Designing a minibinder against acyl carrier protein

The target is acyl carrier protein from a Flavobacteriales bacterium.

Target sequence: MTLSTLQNFLEVFSSLFQERDVITADSNFRELEEWSSMQALIVIAAIDEHFGITIPERDFRAAQTVSDLHQLTLKQ

Starting binder sequence: MSLSEIVEAFRRAFRIFKKQPSWLRWFVEELYPDVEEYLDKFAEEAEDEEERELVEILKELLEEILKYYERIENGEDEEEED

The predicted pose of the binder on its target:
Amino acid sequence: MTLSTLQNFLEVFSSLFQERDVITADSNFRELEEWSSMQALIVIAAIDEHFGITIPERDFRAAQTVSDLHQLTLKQ
Amino acid sequence: MSLSEIVEAFRRAFRIFKKQPSWLRWFVEELYPDVEEYLDKFAEEAEDEEERELVEILKELLEEILKYYERIENGEDEEEED
Repeated sequence: MTLSTLQNFLEVFSSLFQERDVITADSNFRELEEWSSMQALIVIAAIDEHFGITIPERDFRAAQTVSDLHQLTLKQ
Repeated sequence: MSLSEIVEAFRRAFRIFKKQPSWLRWFVEELYPDVEEYLDKFAEEAEDEEERELVEILKELLEEILKYYERIENGEDEEEED
């Protein structure tokens, strides 16, 4: 599936973490304990792979929530 | 996420860095030290030869990214313009 619905995005994003708490669209991904510089690379690579979108660096650094990232995959 | 999946993520990220200079700059200038620490931990925690090889591949990729950045940053060596 290459369509970036919120449900699809959350499934892909959550699969990148072993977080015990549920990750939701409102989650601030920078506050996750697993968040790190390594995880940032993993996330941008996964978004590019699954949705064919390369999020610009400036937009990625401005994003705070998982919803913010999802919205960036909807821009064409 | 397995080490092999992390290797693939690094390869894809490097392709992104080659297309987007701002990502490359941010990675090398601000993200690199943290990534290096994670690679050192992976090396200490590797439990078999496959994991050790994957860690070496990650370290080689990191070195390639840094060398690529140094060439771009210097401009005069890589681009030979100006």

Every structure and binding outcome described here is a computational prediction, not a measurement.

1. Q: Would Ser22→Thr likely compromise the starting binder's hold on the target? A: Unlikely; the predicted hold stays about the same. Binder Ser22, in helix 2, hydrogen-bonds to target Glu57. Threonine touches that residue without the bond, suggesting the bond contributes little. The starting design remains the template, the best binder so far, from which each mutant is made.

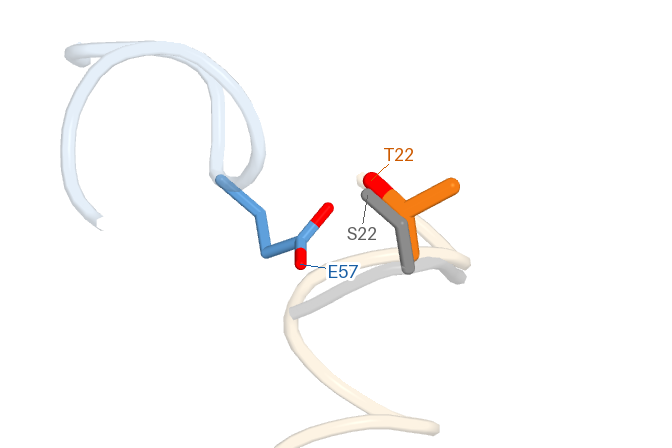
Ser22→Thr beside target Glu57, with the old side chain gray, the new one orange and the target's residues blue. Each close-up shows one of several predicted models, with close polar atoms joined by dashes; the text counts only contacts that most of the models share.

2. Q: Is Glu30→Leu/Leu31→Phe positive, negative or null for affinity? A: Negative, by prediction. In binder helix 2, Leu30 forfeits glutamate's salt bridge to target Arg61, while Phe31 reaches beyond target Ser37 to Met38 and Leu41. The lost charge or the added bulk could be responsible.

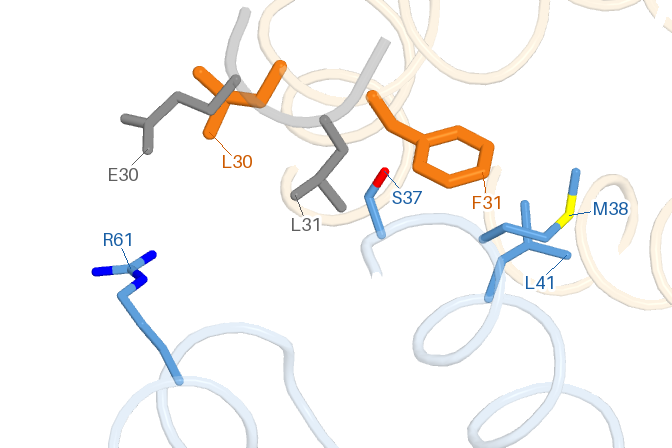
Glu30→Leu/Leu31→Phe with target Ser37, Met38, Leu41 and Arg61.

3. Q: Is Met1→Phe/Phe10→Trp expected to increase affinity? A: No; a large decrease is expected. At the binder's tip, Phe1 keeps target Ile42 and adds Leu16. In helix 1, Trp10 still meets target Met38 and Leu41, but binder Ile16 loses some packing and binder Glu30 its salt bridge. The larger rings may shift how the binder sits.

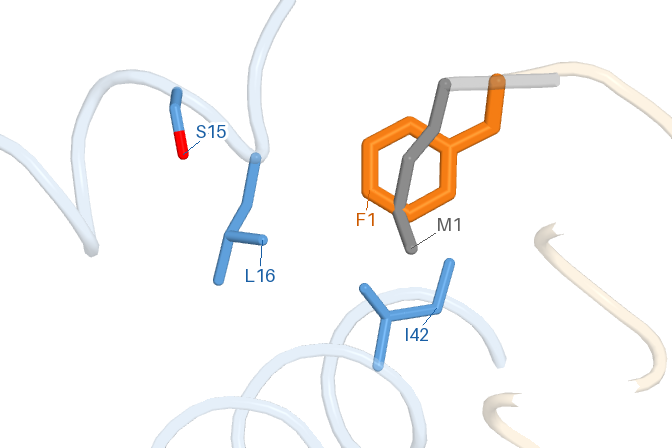
Met1→Phe with target Ser15, Leu16 and Ile42.

4. Q: After Phe17→Trp/Glu30→Asp, does the binder bind more or less avidly? A: Much less avidly, the model suggests. Trp17, in helix 1, adds target Ile44 to the existing Leu41 contact, and binder Asp30 preserves the salt bridge to target Arg61. Binder Val35, however, leaves target Ser37 and Met38. Accommodating a bigger ring or a shorter acid may displace helix 2.

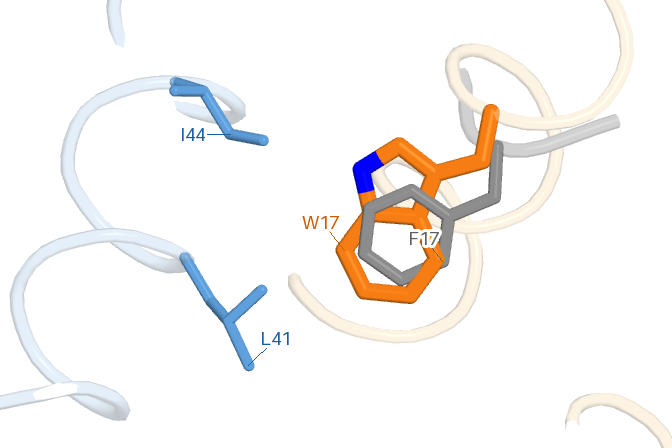
Phe17→Trp with target Leu41 and Ile44.

5. Q: Should I prioritize Ile6→Val/Phe27→Ile when choosing binders to make? A: No; predicted binding falls sharply. In helix 1, Val6 settles against target Met38, which isoleucine only grazed. In helix 2, Ile27 loses phenylalanine's contact with target Leu41, and binder Trp26 leaves target Phe60 and Arg61. Disturbed packing along helix 2 is plausible, though neither substitution is isolated.

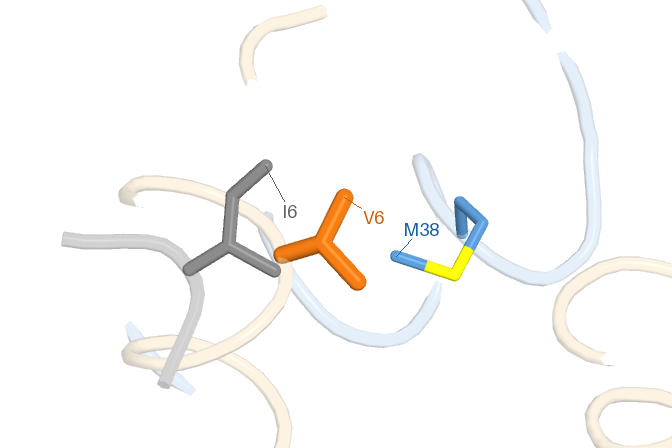
Ile6→Val near target Met38, with the old binder overlaid on the new pose.

6. Q: Does Ile16→Val strengthen or weaken the complex? A: It weakens the modelled complex. This helix 1 position still touches target Ile44, Asp48 and Thr54, but valine is a carbon smaller and may fill the space less snugly. Binder Trp23 also loses contact with target Pro56.

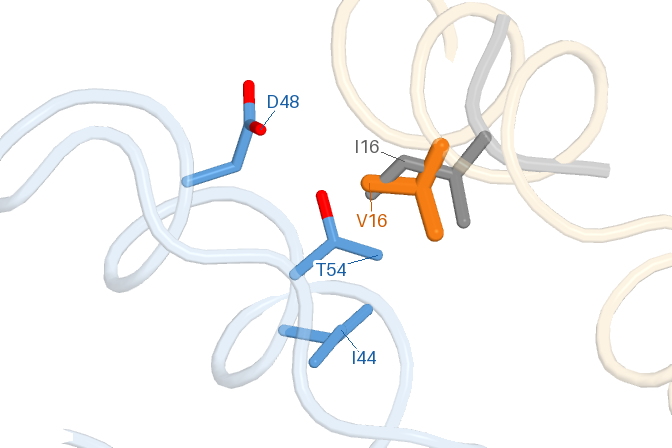
Ile16→Val with target Ile44, Asp48 and Thr54.

7. Q: Would Arg12→Thr/Ser22→Asp loosen the binder's hold? A: Unlikely; the computed hold is about the same. In helix 1, Thr12 trades arginine's salt bridge with target Asp48 for a hydrogen bond to target Glu49. Binder Asp22 puts a negative charge near target Glu57, normally an unfavorable pairing, yet the mutant shows no clear net cost. The starting design remains the template.

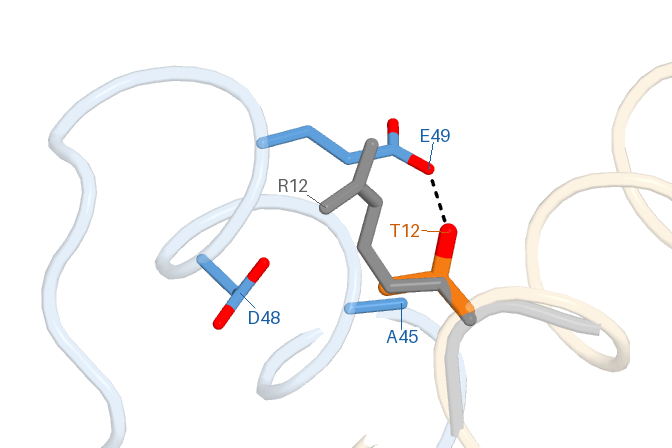
Arg12→Thr with target Ala45, Asp48 and Glu49.

8. Q: How does Ala9→Tyr/Tyr38→Glu rate for affinity: positive, negative or null? A: Positive, by prediction. In helix 1, Ala9 touches only target Ile42, whereas tyrosine also covers Leu16, Ala45 and Ala46 and hydrogen-bonds to His50. In helix 2, Glu38 goes beyond tyrosine's simple packing, hydrogen-bonding to target Ser36 and the backbone of Ser37 and Met38. These residues lie at the start of a helix, where exposed amides typically welcome a carboxylate. Either substitution or both may supply the gain, which comes despite binder Glu30 losing its salt bridge. This mutant becomes the template.

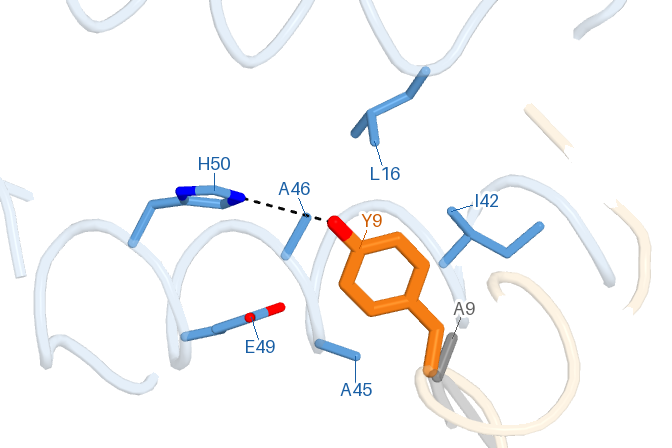
Ala9→Tyr with target Leu16, Ile42, Ala45, Ala46, Glu49 and His50.

9. Q: Is Arg12→Thr alone expected to raise the new template's affinity? A: No; little change is expected. Threonine stays against target Ala45 and Glu49, again exchanging the Asp48 salt bridge for a hydrogen bond to Glu49. One polar interaction may compensate for the other. The template keeps arginine.

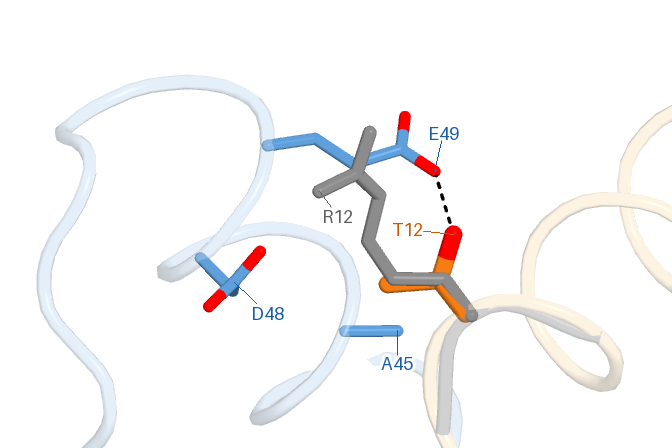
Arg12→Thr beside target Ala45, Asp48 and Glu49.

10. Q: With Phe10→His/Phe27→Ile, is binding more or less avid? A: Far less avid, as modelled. Binder His10 retains target Met38 and Leu41, adds Ile42 and hydrogen-bonds to the Met38 backbone. Binder Ile27 keeps target Leu41 this time, so these contacts do not explain the drop. Burying polar histidine among hydrophobic residues may be costly, and beta-branched isoleucine may fit poorly.

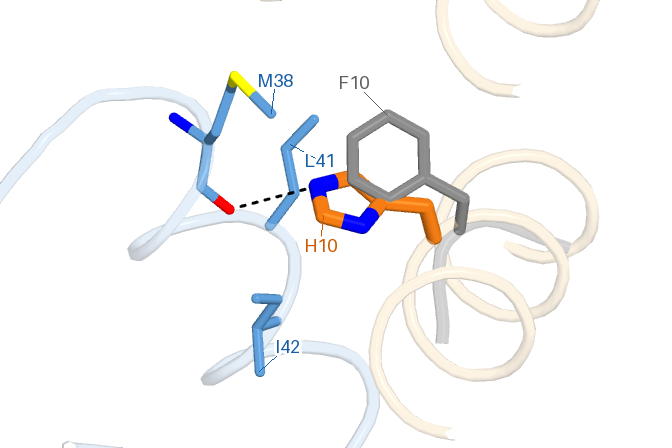
Phe10→His with target Met38, Leu41 and Ile42.

11. Q: Does Arg12→His/Leu31→Phe deserve priority? A: No; predicted binding falls. Binder His12 replaces the salt bridge to target Asp48 with a hydrogen bond, while binder Phe31 touches target Ala40 as well as Ser37. Since threonine at position 12 manages without that bridge, and both Phe31 mutants fare worse, suspicion falls on the bulky Phe31, without proof.

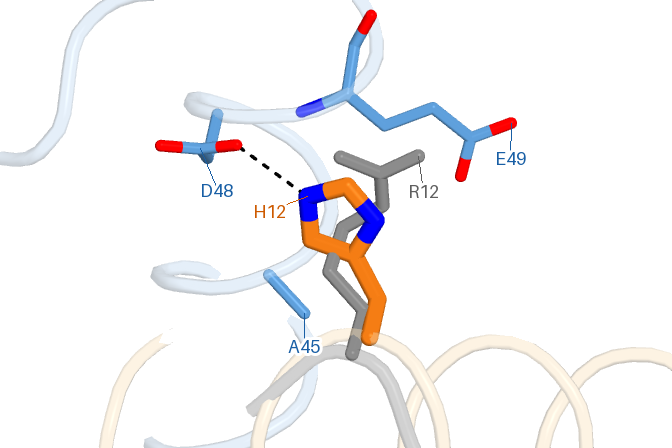
Arg12→His with target Ala45, Asp48 and Glu49.

12. Q: Does Phe27→Leu strengthen or weaken the complex? A: Neither, by prediction. Leucine rests on target Leu41 as phenylalanine does, so an aromatic ring seems unnecessary. If isoleucine contributes to the earlier losses, its shape is the likely reason. The template keeps Phe27.

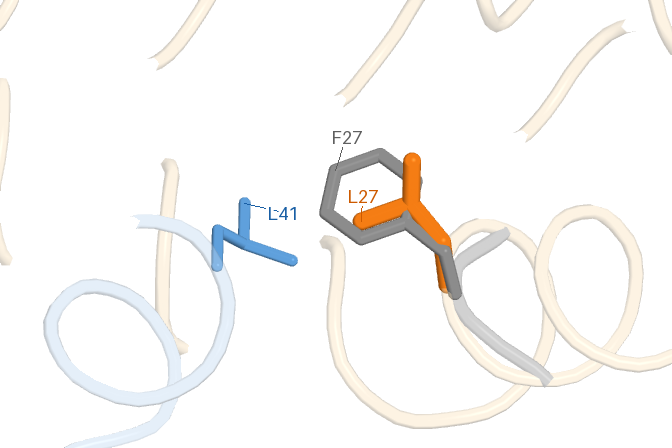
Phe27→Leu beside target Leu41.

13. Q: Would Leu66→Lys compromise the hold on the target? A: Unlikely; the hold is predicted to tighten. Neither side chain at this helix 3 position makes lasting contact with the target, so the contacts do not explain the gain. An indirect effect on the binder's fold is possible. This mutant becomes the template.

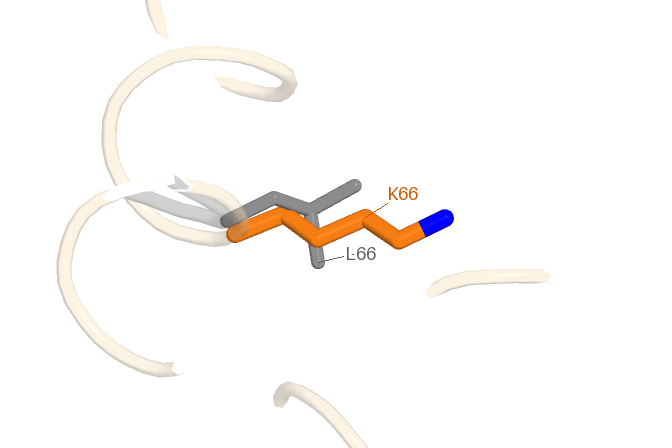
Leu66→Lys, with no target residue near enough to draw.

14. Q: Is Phe42→Asp positive, negative or null for affinity? A: Null, as computed. Phe42, in binder helix 2, lies against target Met38, which aspartate hardly reaches. Binder Glu38 meanwhile gains a hydrogen bond to the backbone of target Ser37. The ring's contact seems either minor or compensated, and the template is unchanged.

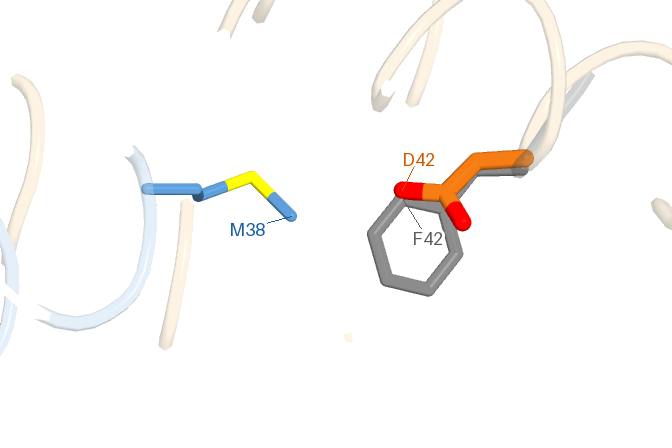
Phe42→Asp near target Met38.

15. Q: Is Trp23→Leu expected to increase affinity? A: No; about the same affinity is expected. In helix 2, leucine keeps target Ile44 and Glu57 but gives up Pro56, Phe60 and a hydrogen bond to the Ile55 backbone. Other contacts may compensate: binder Phe17 meets target Leu41, binder Trp26 reaches target Ile44, and binder Glu30 pairs with target Arg61 again. The template keeps Trp23.

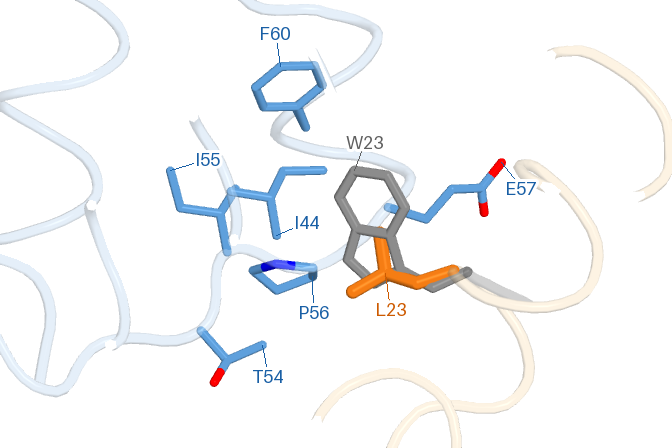
Trp23→Leu with target Ile44, Thr54, Ile55, Pro56, Glu57 and Phe60.

16. Q: After Met1→Pro/Leu31→His, does the binder bind more or less avidly? A: Apparently neither; modelled binding looks unchanged. Binder Pro1 keeps target Leu16 but loses Ile42, while binder His31 adds a hydrogen bond to target Ser37, which leucine merely touches. The effects may be small or may cancel, and neither substitution is kept.

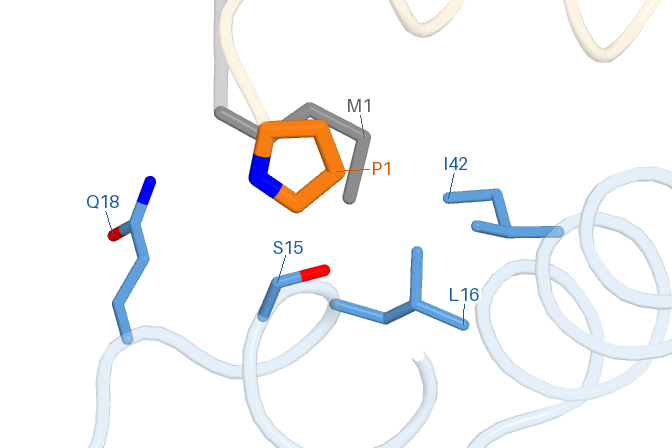
Met1→Pro with target Ser15, Leu16, Gln18 and Ile42.

The best design overall is mutant 13, carrying Ala9→Tyr/Tyr38→Glu/Leu66→Lys. It is predicted to bind better than the start, with a confidently modelled interface.

Final binder sequence: MSLSEIVEYFRRAFRIFKKQPSWLRWFVEELYPDVEEELDKFAEEAEDEEERELVEILKELLEEIKKYYERIENGEDEEEED

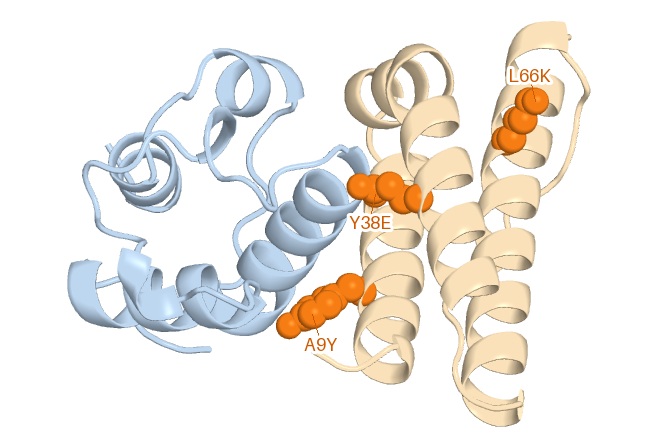
The final complex, with the target pale blue, the binder pale orange and Ala9→Tyr/Tyr38→Glu/Leu66→Lys as orange spheres.

The predictions favor a binder whose first two helices cover target Met38, Leu41 and Ile42 with hydrophobic side chains, flanked by hydrogen bonds. On the binder, they favor Tyr9 for broad packing together with Glu38 at the start of the target helix, a pair tested only jointly. They also support keeping phenylalanine at 10, isoleucine at 16 and phenylalanine or leucine at 27, with lysine at 66 away from the interface. Binder Trp23 and Trp26 cover the region around target Glu57 and Phe60, although leucine serves at 23. Binder positions 12 and 22 accept threonine, and 42 accepts aspartate.

The predictions argue against shortening binder Ile16 to valine. Tryptophan or histidine at 10, isoleucine at 27, phenylalanine at 31 and Phe17→Trp/Glu30→Asp also look best avoided, though that evidence comes from double mutants in which either substitution could be responsible. Extra contacts alone are no guarantee of better predicted binding.